# Tuning a minibinder against ribosomal protein S17e

A proline sits in a loop between two helices of the target, offering its ring as a small nonpolar surface near a run of basic residues. The target is archaeal 30S ribosomal protein S17e, and the binder is a 94-residue minibinder.

Target sequence: MGRIKSTIIKRAAFELFTTTEGFNEDFERNKKILKDTMPSKKVRNKVAGQLSRLARQKRQKEHDREHRGKDIGTEQQGDEQSE

Starting binder: GPNVYAEPIDENDPYYPKVQLAVELAKEIAKKYPDVKIFIFYEDGDDEDEVGPNKLLIYRIKKGKIGYLLFDLHKSIEELKEKIKKFEEKIKAQ

Modelled complex:
Amino acid sequence: MGRIKSTIIKRAAFELFTTTEGFNEDFERNKKILKDTMPSKKVRNKVAGQLSRLARQKRQKEHDREHRGKDIGTEQQGDEQSE
Amino acid sequence: GPNVYAEPIDENDPYYPKVQLAVELAKEIAKKYPDVKIFIFYEDGDDEDEVGPNKLLIYRIKKGKIGYLLFDLHKSIEELKEKIKKFEEKIKAQ
Repeated sequence: MGRIKSTIIKRAAFELFTTTEGFNEDFERNKKILKDTMPSKKVRNKVAGQLSRLARQKRQKEHDREHRGKDIGTEQQGDEQSE
Repeated sequence: GPNVYAEPIDENDPYYPKVQLAVELAKEIAKKYPDVKIFIFYEDGDDEDEVGPNKLLIYRIKKGKIGYLLFDLHKSIEELKEKIKKFEEKIKAQ
């Protein structure tokens, strides 16, 4: 039956996300980018969805790194105004 | 792994010999070109998909670029080998 394993989709999306710029959180945009190179709608939709998830995870990690300490007011100690 | 990721297929499927041959040939290609990753899917009969039923889909990802081979599993093993040879030529030219 044509059930596609999620691990294969995740691996393909990871390879694309780490080697290509241009994919973001926007599922429809990611689908459009893949349209000419992934002719199967099932594969294209699943890969585009996983790309969107990877982009959200990257944004969240960058947000957490940039705000580590800032959310509790410790970035510059003693002498500075809080943001 | 060897950079080949293939959807499992039931060994009782009538296309099993062709799909397994394609997997083995893709593994040989991946040994020659270690910077390529190959993904193999079998489309069984979803008529709403643009590719149609009984298709073998083989994708290559190299340096962020995607290429593909779409093969009608009704066609001969010799046609499959020829398509895979052309697929390898595109990897080499990439």

That proline is the target's P39. The binder lays a sheet across it and the neighbouring target helices, while an acidic binder loop reaches toward target K41, K42 and R44. Every structure here, and every judgement of whether binding rises, falls or holds, is computed rather than measured. Each trial mutates the parent sequence, meaning the best design so far, and mutations always refer to the binder.

## Strands 3 and 4 of the binder

Trial 1 combines P53N and Y68H. Against the target, this form is predicted to perform worse than the parent sequence. On strand 4, binder Y68 rests against target T37 and P39. The smaller histidine stays on P39 and hydrogen bonds to the T37 backbone. Loop position 53 has no lasting target contact with either side chain. Elsewhere, binder K37 loses its salt bridge to target E15, and binder I61 leaves target A12. The effects of the two mutations cannot be separated here.

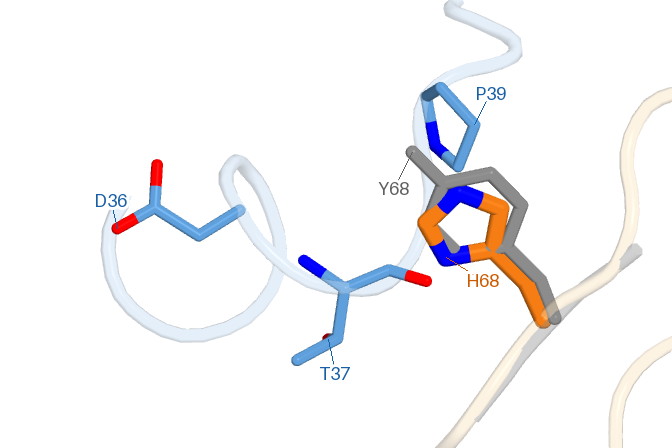
Y68H beside target D36, T37 and P39, with the old side chain in gray, the new one in orange and target residues in blue. The close-ups each come from a single predicted structure, whose polar contacts are dashed; the text counts only contacts that most of the models share.

Trial 2 makes I61T on strand 3. After this mutation, the binder is expected to show a large loss in affinity relative to the parent sequence. Isoleucine lies against target A12, E15 and L16, whereas threonine reaches only L16. Binder D49 also parts from target K41. A shorter, more polar side chain probably covers this stretch of helix too poorly.

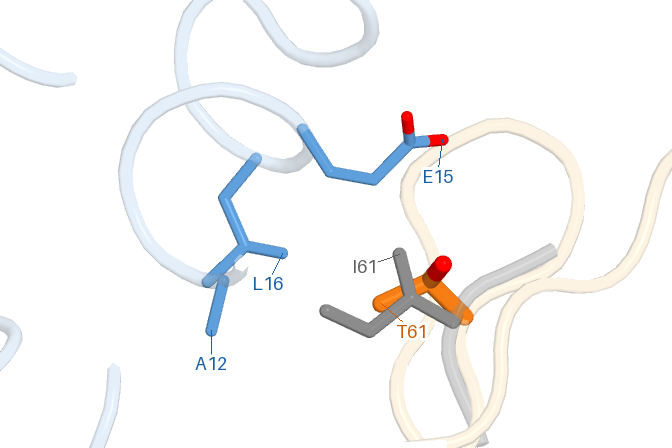
I61T beside target A12, E15 and L16.

Trial 3 pairs K55R with Y68H. In silico, the variant's affinity declines relative to the parent sequence. Position 55, on strand 3, makes no steady contact before or after. Histidine again touches target P39, but this time has no hold on T37. Binder E43 and L57 gain contacts with target S40, while binder D49 leaves target K41. New contacts alone are no assurance of a better design.

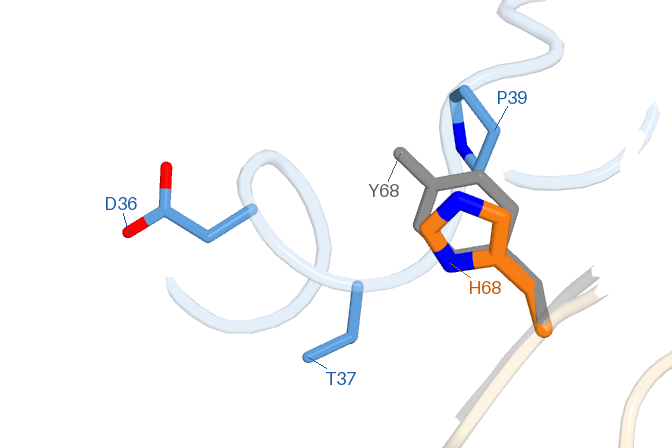
Y68H with target D36, T37 and P39.

Trial 4 pairs Y68H with L70I, both on strand 4. If these mutations are made, binding is likely to be better than that of the parent sequence. Binder H68 hydrogen bonds to the backbone of target T37 and rests on P39. Binder I70 also reaches P39, where leucine had no stable contact. Isoleucine branches close to the backbone and generally suits strands, which may help it meet the proline ring, though this trial isolates neither mutation. Both are carried forward.

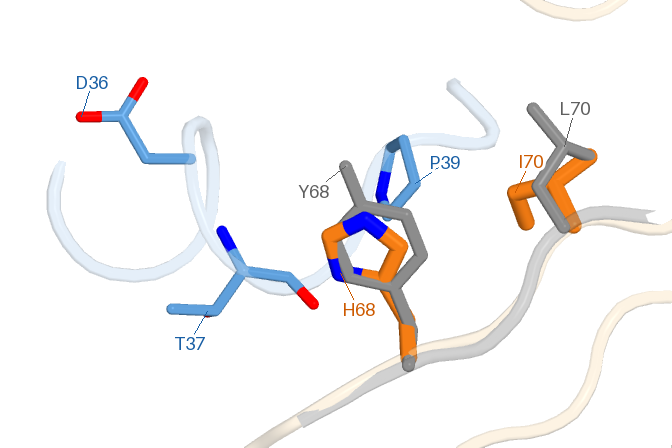
Y68H and L70I with target D36, T37 and P39.

## The acidic loop and the target's basic patch

Trial 5 introduces A6F and E50K. The predicted result is a loss of binding relative to the parent sequence. Position 6, on strand 1, only grazes target I8 with either side chain. In the loop, binder E50 lies against target P39 and forms a salt bridge with R44, and lysine keeps neither interaction. Binder I66 also loses target M38. Placing a positive charge near a basic patch is a plausible cause, although A6F may contribute.

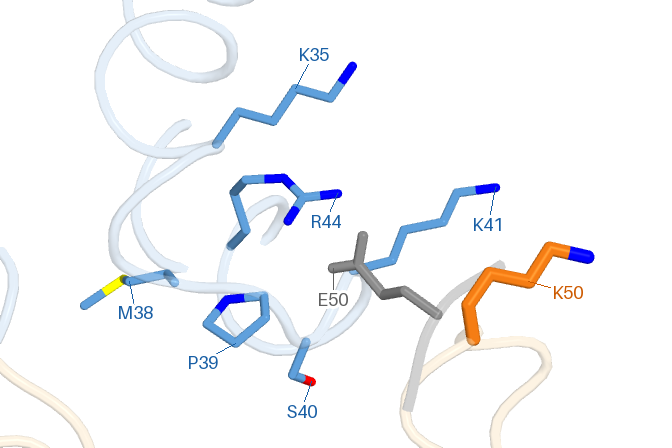
E50K with target K35, M38, P39, S40, K41 and R44.

Trial 6 combines D49E with I70L. This form is predicted to perform far worse against the target than the parent sequence. Binder D49 touches target K41 and binder I70 touches target P39, but neither replacement holds a contact. The salt bridge from binder E50 to target R44 goes, as does the packing of binder V51 on target P39 and S40, while binder E43 gains a salt bridge to target K5. Even chemically conservative mutations can, together, rearrange a modelled interface.

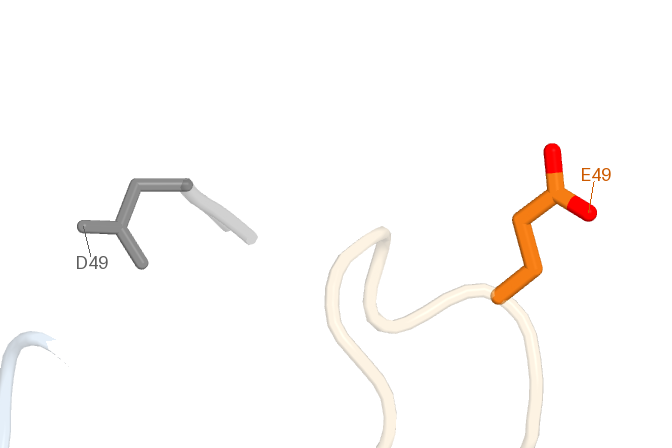
D49E, with the old binder laid onto the new pose and no target residue close enough to draw.

## Around the edge of the interface

Trial 7 makes K27E in the binder's first helix. After this mutation, affinity is expected to be about level with the parent sequence. Neither side chain engages the target, which probably explains why a full charge reversal is tolerated here. The mutation is not kept.

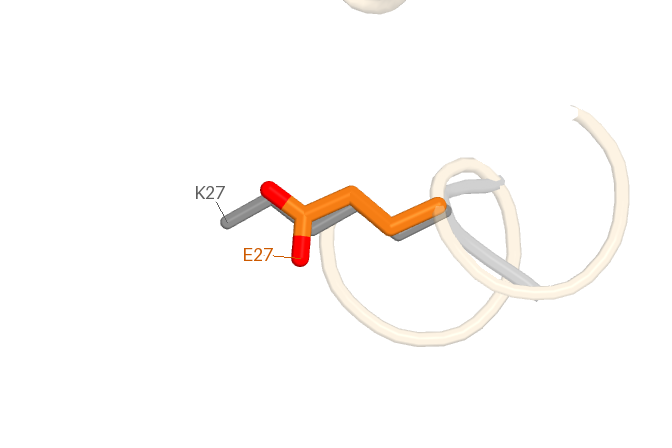
K27E, with no target residue close enough to draw.

Trial 8 makes P8E in a binder loop. In silico, affinity is on a par with the parent sequence. The proline touches target I4 and the glutamate finds no steady partner, so that contact appears dispensable. The parent sequence retains P8.

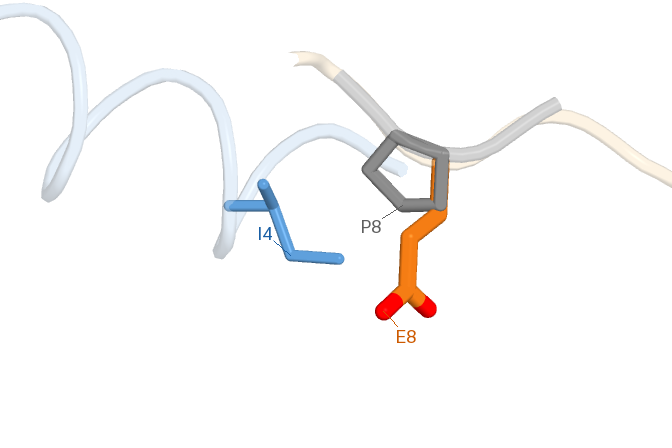
P8E beside target I4.

## The loop facing target P39, and strand 3

Trial 9 makes V51P. With this mutation, binding is likely to be much poorer than that of the parent sequence. Valine sits against target P39 and S40, and proline holds neither. The salt bridges from binder E43 to target K42 and from binder E50 to target R44 disappear, and binder Y59 comes off target P39. Proline restricts the backbone and lacks an amide hydrogen, so it may distort the loop as well as remove local packing.

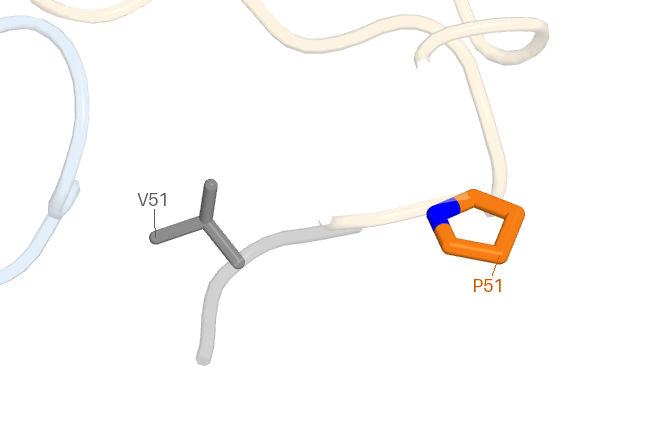
V51P, with the old binder overlaid on the new pose and no target residue near enough to show.

Trial 10 makes R60S on strand 3. The computed result is a gain in binding over the parent sequence. Neither arginine nor serine has a lasting target contact, so the contacts do not explain the gain. Removing a positive charge might suit a site rich in basic residues, but that is conjecture. R60S joins Y68H and L70I in the parent sequence.

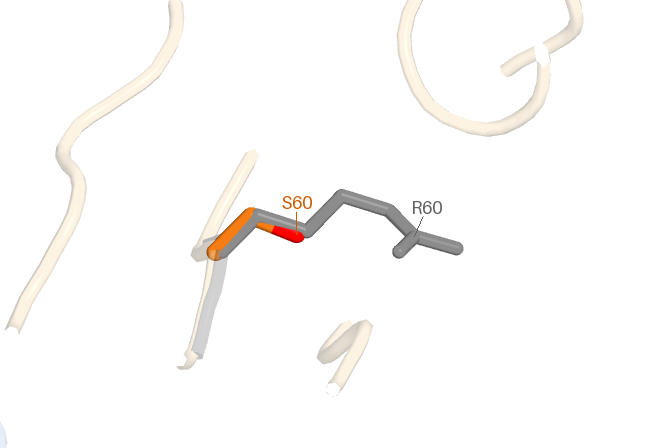
R60S, with no target residue near enough to show.

Trial 11 combines the loop mutations D13N and V51P. Against the target, this form is predicted to perform worse than the parent sequence. Position 13 has no steady contact either way, and P51 again gives up target P39 and S40. Binder E50 leaves target P39 and K41, and binder E43 trades its salt bridge with target K42 for a hydrogen bond to S40. Binder E7 gains contact with target I8, apparently without making up for the disturbed loop.

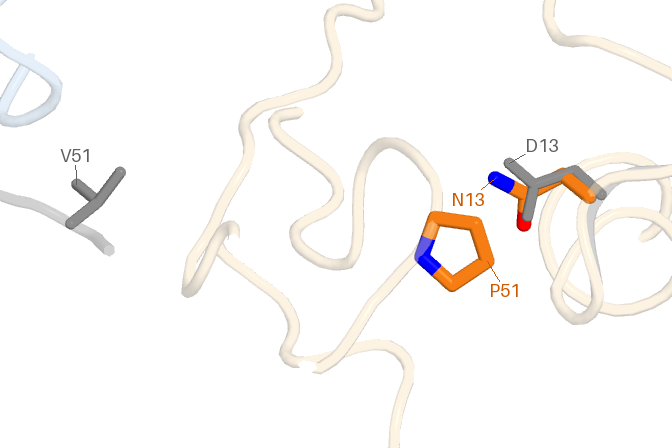
V51P and D13N, with the old binder laid onto the new pose and no target residue close enough to draw.

## The sheet and its surroundings

Trial 12 pairs Y5Q with V51W. After these mutations, the binder is expected to show a large loss in affinity relative to the parent sequence. On strand 1, glutamine keeps the tyrosine's contacts with target I8 and R11 and adds a hydrogen bond to R11. Tryptophan likewise keeps target P39 and S40. Its neighbour, binder E50, however, loses target P39, K41 and the salt bridge to R44. The bulky ring may displace the loop, though Y5Q cannot be cleared.

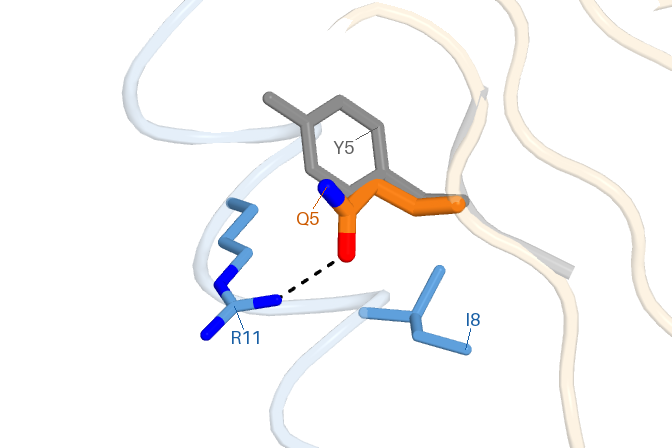
Y5Q beside target I8 and R11.

Trial 13 combines E43A and I70P. In silico, affinity declines sharply relative to the parent sequence. Alanine on strand 2 cannot form the glutamate's salt bridge with target K42, and proline on strand 4 loses the isoleucine's contact with target P39. Binder K37 also separates from its salt-bridge partner, target E15. Lost charge pairing, a strand disrupted by proline, or both could be responsible.

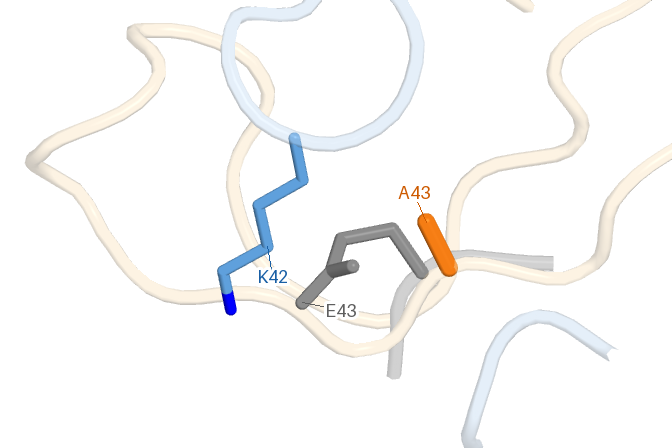
E43A beside target K42.

Trial 14 makes A30V in the binder's first helix. If this mutation is made, binding is likely to be poorer than that of the parent sequence. Neither residue holds a target contact, yet binder E50 leaves target P39 and binder E43 gains packing against target K42. The larger side chain might shift the binder's own fold, but the contacts give no direct explanation.

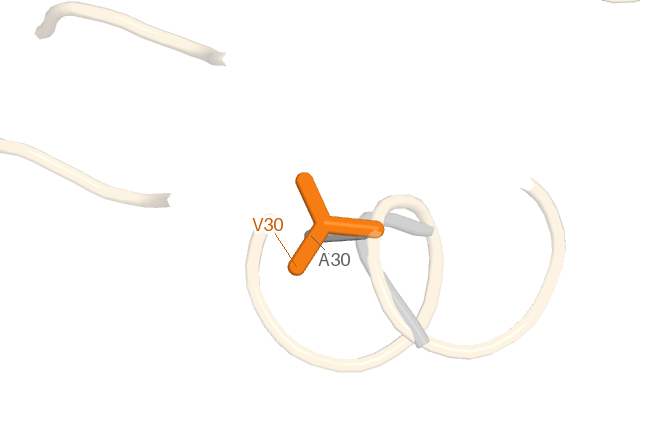
A30V, with no target residue close enough to draw.

## The strands facing target T37 and the first helix

Trial 15 combines Y5S with H68Y. The predicted result is parity in binding with the parent sequence. Serine still touches target I8 and replaces packing on R11 with a hydrogen bond. Tyrosine at 68 lies against target T37 and P39, without the histidine's backbone hydrogen bond. Binder E50 and Y59 gain hydrogen bonds to the backbone of target S40 and P39 respectively, while E50 comes off P39 and binder I66 comes off target M38. These exchanges seem to balance, and neither mutation is kept.

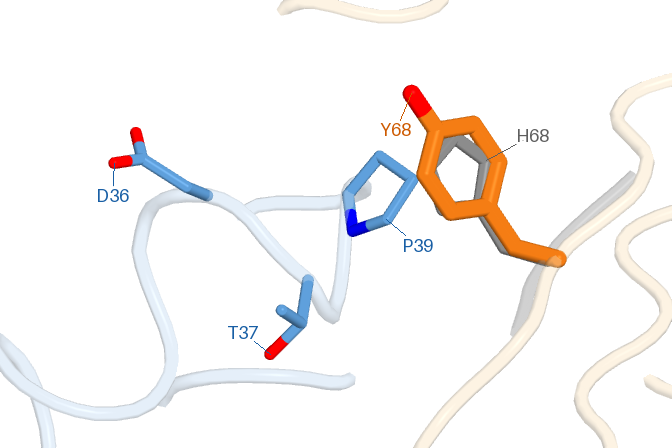
H68Y with target D36, T37 and P39.

Trial 16 makes L57T and I61Q, both on strand 3. This form is predicted to perform far worse than the parent sequence. Binder L57 only brushes target S40 and V43, and threonine brushes S40 alone. Glutamine at 61 keeps target L16 and hydrogen bonds to the A12 backbone, but gives up packing on A12 and E15. Binder K37, F39 and E50 lose interactions with target E15, I8 and P39 respectively, although binder E7 and E43 gain polar contacts with target K5 and S40. L57T may contribute, but the result agrees with I61T in suggesting that position 61 needs a nonpolar side chain.

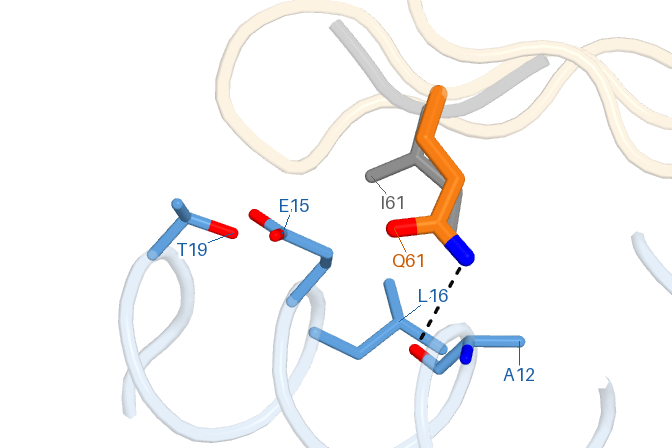
I61Q beside target A12, E15, L16 and T19.

Trial 17 pairs V51P with H68Y. After these mutations, affinity is expected to fall far below that of the parent sequence. Tyrosine swaps the hydrogen bond to target T37 for packing and stays on P39. Proline again loses target P39 and S40, and binder E50 loses target P39 and R44, while binder L57 settles against S40. The resemblance to V51P alone points to the loop as the likely cause.

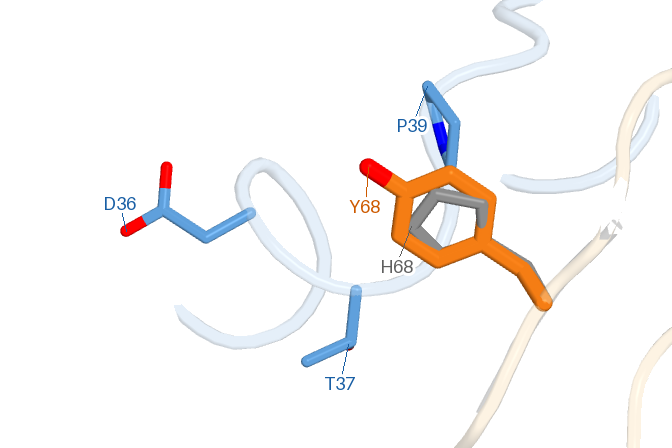
H68Y beside target D36, T37 and P39.

Trial 18 makes H68Y alone. In silico, affinity is on a par with the parent sequence, which keeps H68. Tyrosine holds target P39 without the hydrogen bond to T37, so that bond appears to add little. This suggests that L70I mattered more in trial 4, and that P53N and K55R lay behind the losses in trials 1 and 3, although none of those mutations is tested alone.

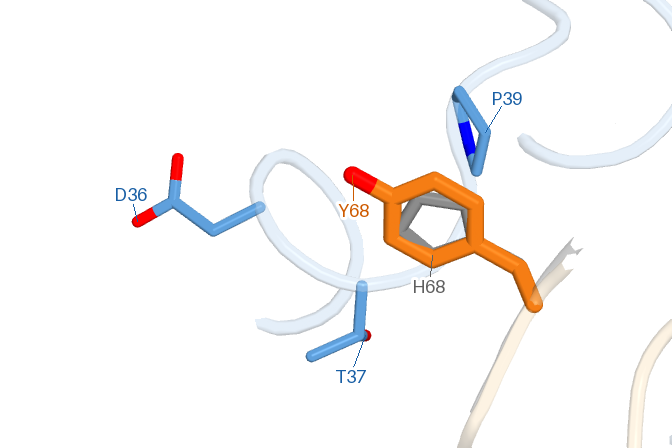
H68Y with target D36, T37 and P39.

## The whole interface

The best design overall comes from trial 10 and carries R60S, Y68H and L70I. It is predicted to bind better than the starting binder, and its interface is modelled with confidence.

Final binder: GPNVYAEPIDENDPYYPKVQLAVELAKEIAKKYPDVKIFIFYEDGDDEDEVGPNKLLIYSIKKGKIGHLIFDLHKSIEELKEKIKKFEEKIKAQ

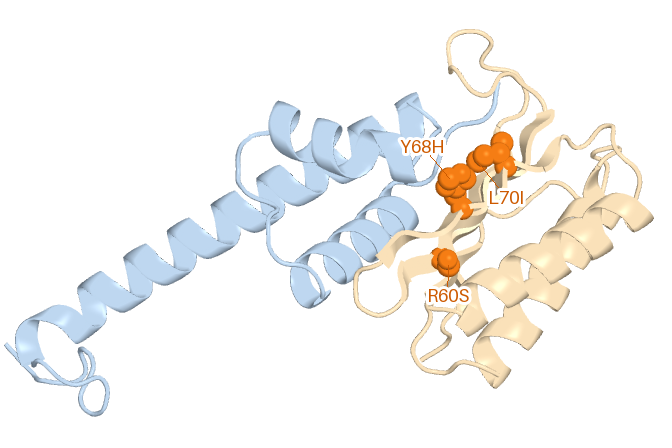
The final complex, with the target in pale blue, the binder in pale orange and side chains that differ from the start as orange spheres.

Along the target's first helix, the predictions favor nonpolar cover. Binder I61 spans target A12, E15 and L16, and both variants with a polar residue there fare far worse. Binder F39, F41, Y59 and I66 extend the packing across the site, and binder K37 pairs with target E15, though none of these is mutated.

Around target P39, the predictions favor compact branched side chains, with valine at binder position 51 and probably isoleucine at 70. Either histidine or tyrosine serves at 68. Opposite target K42 and R44 they favor acidic residues, supplied by binder E43, D46 and E50. Away from direct contact, they prefer serine to arginine at binder position 60 and alanine to valine at 30.

The clearest things to avoid in the binder are proline at 51 and a polar side chain at 61. Paired mutations also cast doubt on tryptophan at 51, lysine at 50, alanine at 43 and proline at 70. Overall, the predictions favor a binder that keeps its nonpolar packing intact and its acidic loop seated against the target's basic patch.